Target, a sigma-70 family RNA polymerase sigma factor from Actinoplanes italicus: MPDVRVDSVDGPVTQRAAMLSALSALTSRQRAVIVLRFFCDLSVEQAAVELNCTAGTVKSQTSKALQAMRTAMTGEEAEVHRG

Starting antibody Fv: VH: QVQLQESGAELVRPGASVKLSCKASGYTYTDYYFNWVKQRPGQGLEWIGNITASTGKTNYNQKFKDKATLTVDKSSNTAYIQLSSPTSEDSAVYYCTRPYGDIDYWGQGTTLTVSA VL: DIQLTQSPALMSASPGEKVTMTCSASSSDNDIYWYQQKPRSSPKPWIYLASKLASGVPARFSGSGSGTSYSLTISSMEAEDAATYYCQQGFQQGPTFGGGTKLELK

The predicted pose of the binder on its target:
Amino acid sequence: MPDVRVDSVDGPVTQRAAMLSALSALTSRQRAVIVLRFFCDLSVEQAAVELNCTAGTVKSQTSKALQAMRTAMTGEEAEVHRG
Amino acid sequence: QVQLQESGAELVRPGASVKLSCKASGYTYTDYYFNWVKQRPGQGLEWIGNITASTGKTNYNQKFKDKATLTVDKSSNTAYIQLSSPTSEDSAVYYCTRPYGDIDYWGQGTTLTVSA
Amino acid sequence: DIQLTQSPALMSASPGEKVTMTCSASSSDNDIYWYQQKPRSSPKPWIYLASKLASGVPARFSGSGSGTSYSLTISSMEAEDAATYYCQQGFQQGPTFGGGTKLELK
């Protein structure tokens, strides 16, 4: 059945643009891990084999990448409101 | 219990090809790569290359591309290094290493002596 | 290619002294590993991911650093700590090792 799509105003396109911008903020190592783990659905062990590193390094680079992406996408400072 | 068991010490004449082995046991994930590392007496550690157990894919340090050939027997989870045309410069301890979790495990090393 | 430079190449320490040795990387964003090696023995995993102690490593050891500069510290030297220490890293290429720091008991 052909899809009858109503053009989404800014929702999915805006989120994709923010995601692409966040990916560009990553180091080469961080991006490689994110792509393999979350876009290719590789396990930590499978990514470690592909990247010739330990599972520990995959986990470390994943943590660094996710923190960098969260900062780029949402602006963590906006959630700090202590007076 | 994770183990890497390397083959025994070898004494060879210059030019006589030699093949060393490293058998992995106790791993729950068997698709990891094996690294080979060379250490000459009193010297540091040099990476030779690696081979991925599941695919046979190899990566070599440029220095060793014409010296070493890496193979793997997936059914026995055993990696091999063959050294072509050995010289006295190839006399060393050869270690195999393999990741397990967050670190690399090391075999006990195989001493190769190349003598006239 | 990552180059790892360890300093000093050789050092001595008396029992009880604090020991610090360094590993400098040619580029940043490293996950540095340290190994301890004694004569006629294979290298032993010692510190991983710059600062985490491998199983069985005494608490007097610590690792620190980020970017291009990393160190291994022994808070109080003991005789059994005399060994050669190597730093290492690797990602997509095979492991790169530093040249080692030989630590002798004075």
């Amino acid at each position: 059945m052909p899809d009858v799509r109503v053009d989404s105003v800014d929702g999915p396109v805006t989120q994709r643009a923010a995601m692409l911008s966040a990916l560009s903020a990553l180091t080469s190592r961080q991006r490689a891990v994110i792509v393999l783990r979350f876009f290719c659905d590789l396990s930590v062990e499978q990514a470690a084999v592909e990247l010739n590193c330990t599972a520990g390094t995959v986990k470390s680079q994943t943590s660094k990448a996710l923190q960098a992406m969260r900062t780029a996408m949402t602006g963590e400072e906006a959630e700090v409101h202590r007076g | 219990q994770v183990q890497l068991q390397e083959s025994g010490a070898e004494l060879v004449r210059p030019g006589a090809s030699v093949k060393l082995s490293c058998k992995a046991s106790g791993y729950t994930y068997t698709d990891y790569y094996f690294n080979w590392v060379k250490q000459r007496p009193g010297q540091g550690l040099e990476w030779i290359g690696n081979i991925t157990a599941s695919t046979g894919k190899t990566n070599y340090n440029q220095k060793f591309k014409d010296k070493a050939t890496l193979t793997v027997d997936k059914s026995s989870n055993t990696a091999y290094i063959q050294l072509s045309s050995p010289t006295s410069e190839d006399s060393a301890v050869y270690y195999c290493t393999r990741p397990y979790g967050d670190i690399d495990y090391w075999g006990q090393g195989t001493t190769l002596t190349v003598s006239a | 290619d990552i180059q790892l430079t360890q300093s000093p190449a050789l050092m001595s320490a008396s029992p009880g002294e604090k020991v610090t040795m360094t590993c400098s990387a040619s580029s940043s964003d490293n996950d540095i590993y340290w190994y301890q090696q004694k004569p006629r023995s294979s290298p032993k995993p010692w510190i991983y991911l710059a600062s985490k102690l491998a199983s069985g490593v005494p608490a007097r050891f610590s690792g620190s650093g980020s970017g291009t500069s990393y160190s291994l510290t022994i808070s109080s030297m003991e005789a059994e700590d005399a060994a050669t220490y190597y730093c290492q890293q690797g990602f997509q290429q095979g492991p790169t090792f530093g040249g080692g720091t030989k630590l002798e008991l004075k």

The site was a mostly helical patch comprising target T27–V33 and E45–K64, with a loop at N52–T54. The starting heavy chain lay along target E45–K59, while the light chain met R29, the loop and the helix after it. Numbering is sequential along each chain, not by an antibody scheme. All structures and binding changes here are computed predictions, not experimental observations. Each design was made from the reference, the best design up to that point, and compared with it.

Heavy-chain D102A/light-chain L49V was predicted to bind far worse and yielded no reliable complex. In CDR-H3, D102 had formed a salt bridge with target K59 and hydrogen bonds to T54 and G56. Alanine has no polar side chain, and valine shortens the CDR-L2 leucine that also rested on target G56. Either could have contributed.

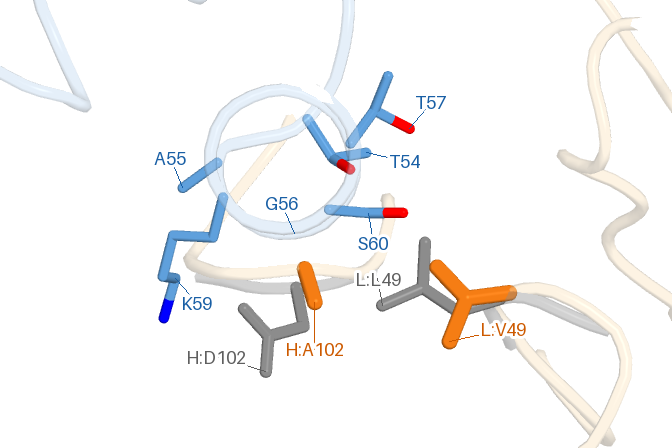
Heavy-chain D102A/light-chain L49V overlaid on the reference pose near target G56 and K59, with old side chains gray, new ones orange and target residues blue. Throughout, dashed lines are the polar contacts of just the one model drawn; some don't hold up in repeat predictions, and the text doesn't count them.

For heavy-chain Y29A with light-chain D29T/Y33R/F91Y, predicted affinity fell sharply, and the pose was uncertain. Heavy-chain Y29 had leaned on target E45, light-chain D29 had hydrogen-bonded to T27, and light-chain Y33 to T54 and T57. Light-chain F91 had sat among target R29, V33, L51, C53 and T57, a largely nonpolar pocket that may not accommodate a hydroxyl.

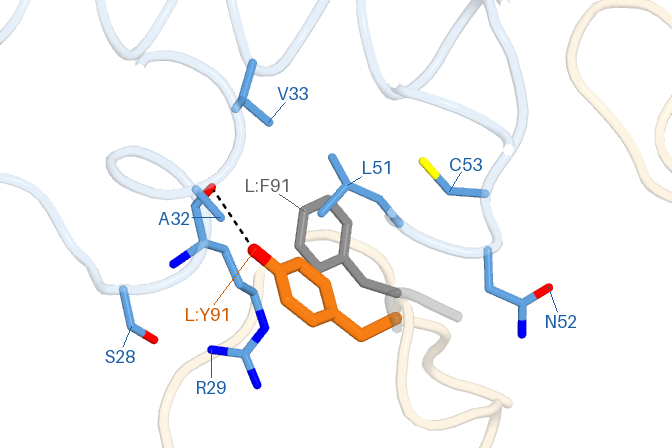
Light-chain F91Y among target R29, V33, L51 and C53.

The modelled effect of light-chain N30L/A50T/G90M/P95V was improved binding, making this the reference. In CDR-L1, L30 lay against target R29, which asparagine had only grazed. In CDR-L3, M90 covered target C53 and T54, where glycine had offered almost nothing. T50 and V95 stayed clear of the target.

Nearby, light-chain S27 and S28 gained hydrogen bonds to target R29 as light-chain Q89 lost its own. Heavy-chain Y33 gained one to the target N52 backbone, and heavy-chain Y29 left E45. The added nonpolar packing is a plausible cause, though no mutation was tested alone.

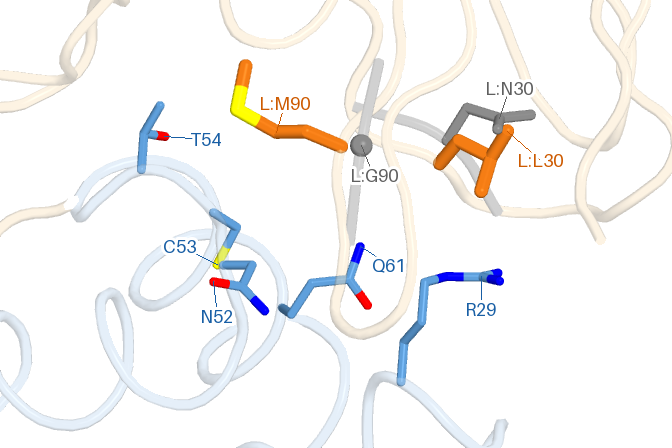
Light-chain G90M/N30L beside target R29, C53 and T54.

Heavy-chain P99A with light-chain D29H/L49Y/F91I came out as a large predicted loss, without a dependable pose. Heavy-chain P99 had been marginal at target T54, and light-chain D29 now used its backbone to bond to Q61. Tyrosine may have crowded target G56, and branched isoleucine may have filled the pocket less well than the flat ring of light-chain F91.

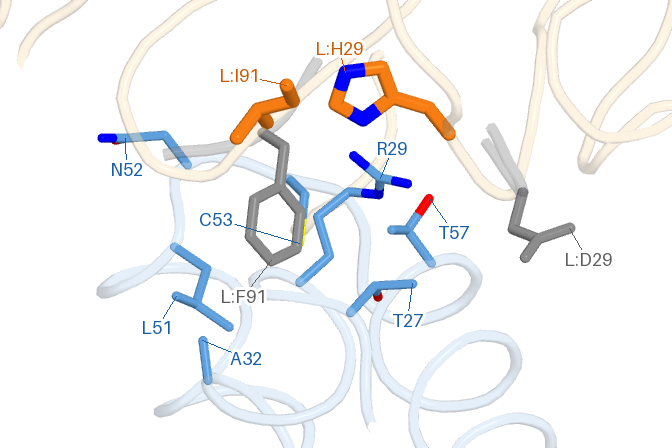
Light-chain F91I/D29H overlaid on the reference pose near target T27, R29 and L51.

With heavy-chain D31L/light-chain L30D, predicted affinity dropped. The heavy-chain leucine only brushed target Q46 and V49, adding little over aspartate. Light-chain D30 replaced packing on target R29 with a salt bridge, but light-chain S27 and S28 lost their hydrogen bonds to that arginine. An exposed ion pair competes with water, and this one may not have repaid the contacts it displaced.

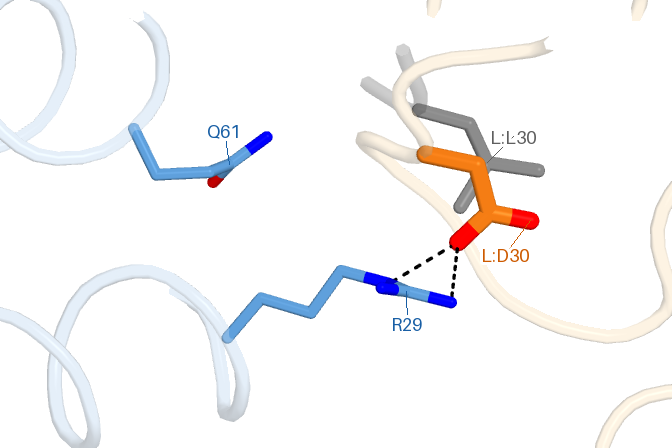
Light-chain L30D beside target R29 and Q61.

Heavy-chain D104E/light-chain S28G improved computed binding and became the reference. The longer E104 just reached target T54, while G28 gave up the serine's backbone hydrogen bond to R29. Heavy-chain Y32 settled on target V49, and light-chain Q89 regained R29 as S27 released it. Heavy-chain Y33 lost its bond to the target N52 backbone. These exchanges do not clearly explain the gain.

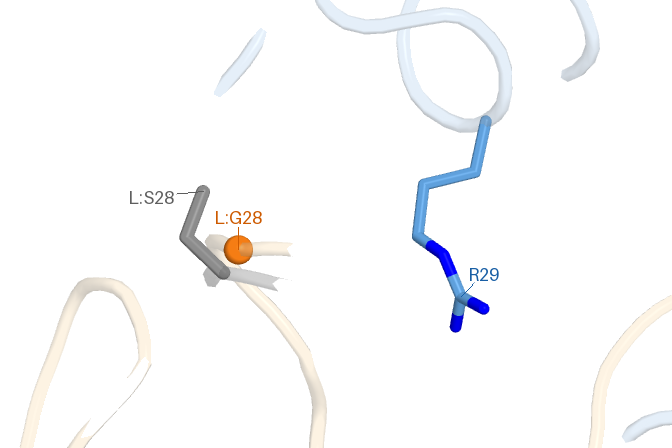
Light-chain S28G beside target R29.

The prediction for heavy-chain D102Y/light-chain F91W was a large loss. Y102 lay on target G56 and K59 but made neither the aspartate's hydrogen bond nor its salt bridge. W91 kept target R29, L51, C53 and T57 but lost A32 and V33, suggesting that the bigger ring seated less deeply. Heavy-chain Y32 also left target V49, and light-chain L30 lost a backbone bond to K64.

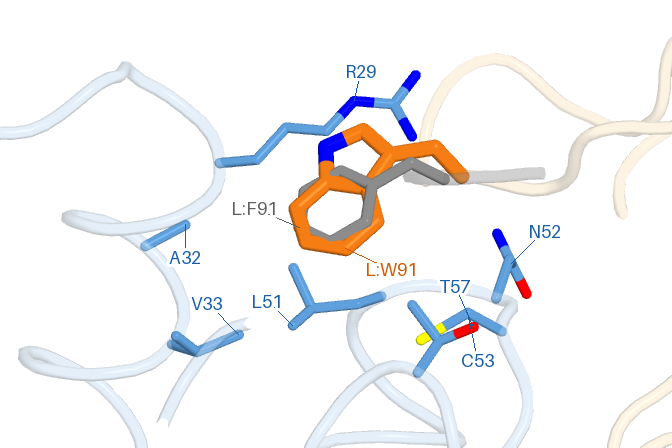
Light-chain F91W among target R29, A32, V33 and L51.

Heavy-chain D102N/light-chain L49V left predicted affinity about level, and the reference stood. N102 kept the hydrogen bond to the target G56 backbone, added one from its own backbone to T54, and met K59 with a hydrogen bond instead of a salt bridge. V49 still rested on target G56. This pointed to alanine as the likelier problem in the earlier D102A/L49V design, although the backgrounds differed. Heavy-chain position 102 seemed to need aspartate's shape and polarity more than its charge.

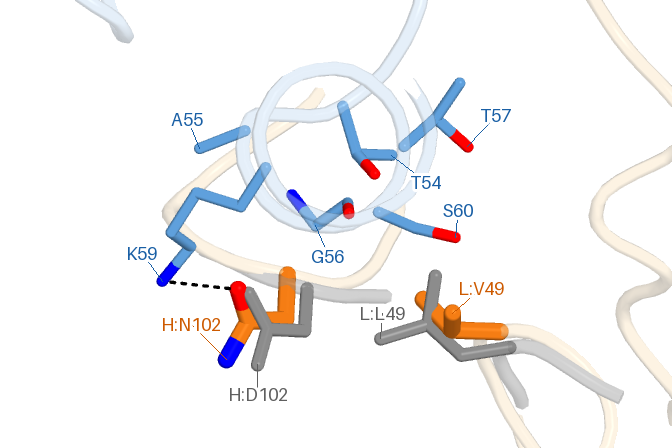
Heavy-chain D102N/light-chain L49V beside target T54, G56 and K59.

Modelled binding was greatly reduced by heavy-chain Y33E/light-chain Y33F, and no trustworthy pose emerged. The heavy-chain tyrosine had covered target N52 and C53 and hydrogen-bonded to the C53 backbone, and glutamate lacks its broad ring. Phenylalanine removes the light-chain hydroxyl available for bonding to target T54 and T57. The cost could not be divided between the two.

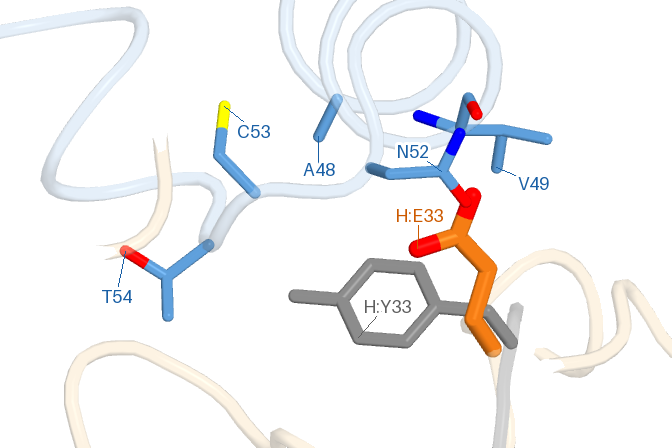
Heavy-chain Y33E overlaid on the reference pose near target N52 and C53.

Heavy-chain N50I/I103L with light-chain Q89Y/F91H was judged a large loss in predicted binding, with no settled complex. The heavy-chain residues had been only in light contact with target N52 and T54, respectively. Light-chain Q89, however, had hydrogen-bonded to target R29, and histidine would put a smaller, polar ring in the pocket beside V33 and L51. The light-chain pair therefore looked the likelier cause.

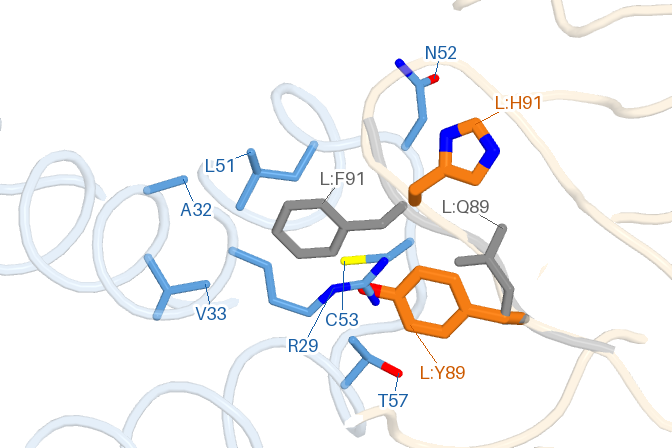
Light-chain F91H/Q89Y overlaid on the reference pose near target R29, V33 and L51.

For heavy-chain D31E/G101R, predicted affinity was near parity, and neither mutation was kept. E31 skimmed target V49 as aspartate had. R101 preserved the backbone-to-backbone hydrogen bond with target A55 and added one with G56. Contact through the main chain probably explains why so large a side chain was tolerated.

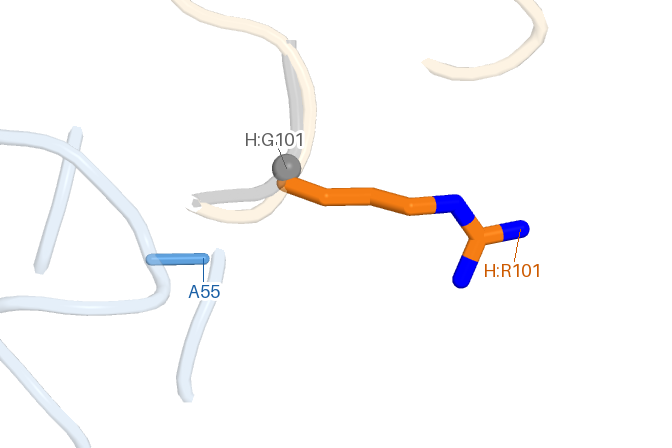
Heavy-chain G101R beside target A55.

Heavy-chain N50F/D102E with light-chain D31S/L49D greatly weakened computed binding. Heavy-chain F50 gained packing on target N52, but E102 made only faint contact with G56 and K59. It kept the charge, yet was apparently too long for the aspartate's bonds. Light-chain S31 hydrogen-bonded to target T57 but gave up the bonds to S60 and Q61 and the salt bridge with K64. Light-chain D49 largely lost target G56, Q89 released R29, and F91 left A32.

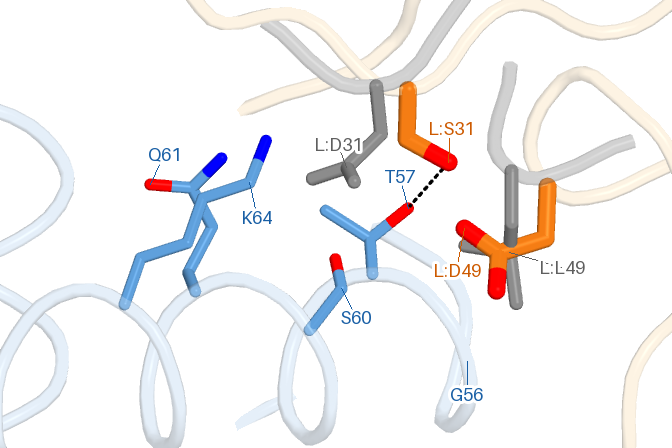
Light-chain D31S/L49D beside target G56, T57, S60, Q61 and K64.

Light-chain Q92S/Q93D produced a predicted gain and became the reference. S92 kept the packing and backbone-to-backbone hydrogen bond with target L51, though the backbone bond to N52 disappeared. D93 came just within reach of target R29, where glutamine had made no lasting contact. Charge attraction may have helped, but no salt bridge was modelled and the reason remained uncertain.

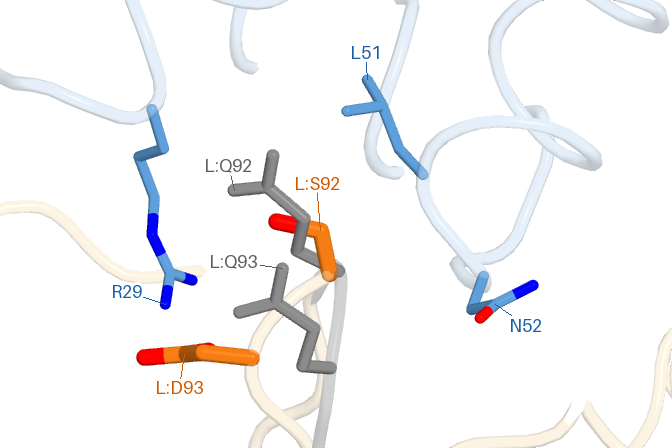
Light-chain Q92S/Q93D beside target R29, L51 and N52.

Predicted affinity fell steeply for heavy-chain D31T/D102K/I103L with light-chain D31G, which could not be placed reliably. Heavy-chain D31 had by now packed against target V49, while I103 was peripheral. K102 would bring a positive charge toward target K59, and light-chain G31 has no side chain for S60, Q61 or K64. Disrupting both salt bridges probably mattered most.

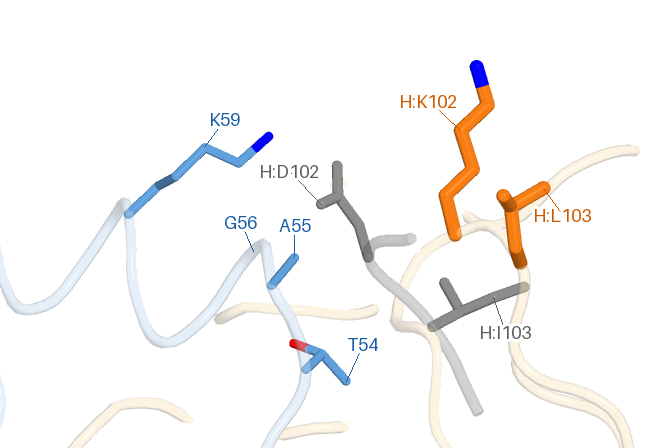
Heavy-chain D102K/I103L overlaid on the reference pose near target G56 and K59.

Modelled target engagement was much poorer with heavy-chain Y32F/D102F, and the pose was unresolved. Y32 had made only slight contact with target V49, so its hydroxyl seemed a small sacrifice. The likelier cause was F102, whose ring cannot hydrogen-bond to the target G56 backbone or pair with K59.

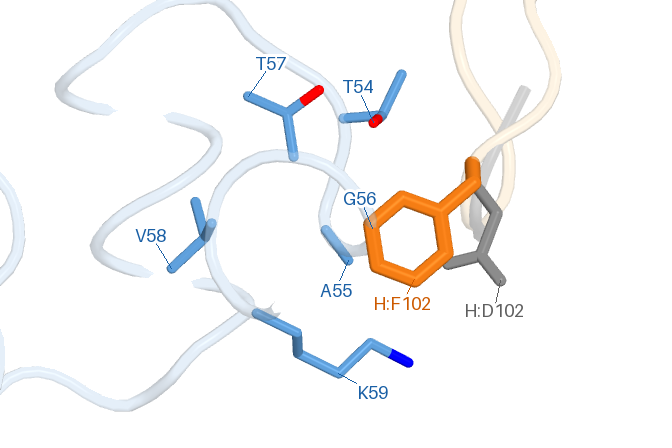
Heavy-chain D102F overlaid on the reference pose near target G56 and K59.

Heavy-chain Y32A with light-chain D31G/Y33W/S92V registered a large predicted loss and gave no credible complex. Heavy-chain Y32 had been peripheral, but the light-chain mutations removed the aspartate facing target K64 and replaced the tyrosine bonded to T54 and T57 with a bulkier ring. Valine might also have disturbed the backbone pairing with target L51.

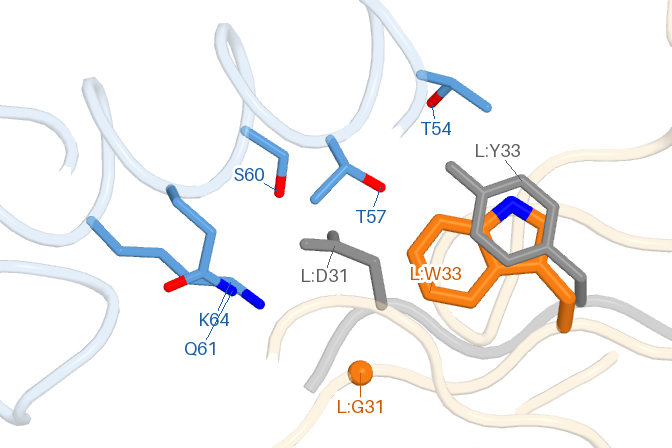
Light-chain D31G/Y33W overlaid on the reference pose near target T54, T57 and K64.

The best design overall carried heavy-chain D104E and light-chain S28G/N30L/A50T/G90M/Q92S/Q93D/P95V. It was predicted to bind far better than the start, with a confidently modelled interface.

Final sequences: VH: QVQLQESGAELVRPGASVKLSCKASGYTYTDYYFNWVKQRPGQGLEWIGNITASTGKTNYNQKFKDKATLTVDKSSNTAYIQLSSPTSEDSAVYYCTRPYGDIEYWGQGTTLTVSA VL: DIQLTQSPALMSASPGEKVTMTCSASSGDLDIYWYQQKPRSSPKPWIYLTSKLASGVPARFSGSGSGTSYSLTISSMEAEDAATYYCQQMFSDGVTFGGGTKLELK

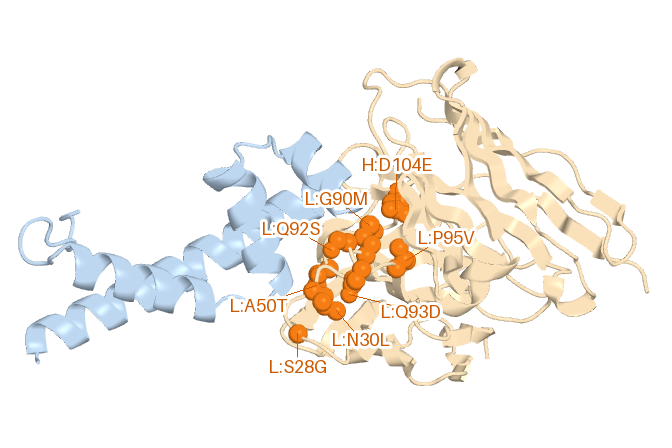
The final complex, with the target pale blue, the binder pale orange and side chains that differ from the start as orange spheres.

The predictions favored a binder that surrounded the target's N52–T54 loop and made polar contacts along the following helix. Heavy-chain 102 suited a short polar residue, aspartate or asparagine, facing target G56 and K59. Light-chain D31 supplied the acid for target S60, Q61 and K64. Tyrosines at position 33 of both chains combined packing with hydrogen bonds around the loop, and light-chain F91 filled the pocket lined by target A32, V33 and L51. The best design added nonpolar light-chain L30 on target R29 and M90 on C53 and T54. Heavy-chain 101 and light-chain 92 bonded through their backbones and allowed some side-chain variation.

The predictions argued against aromatic, long or nonpolar residues at heavy-chain 102, against shrinking light-chain D31, and against replacing light-chain F91 or either Y33. Trading the packing of light-chain L30 for a salt bridge was also disfavored. Because mutations always came in groups, each of these preferences is an inference from combined changes.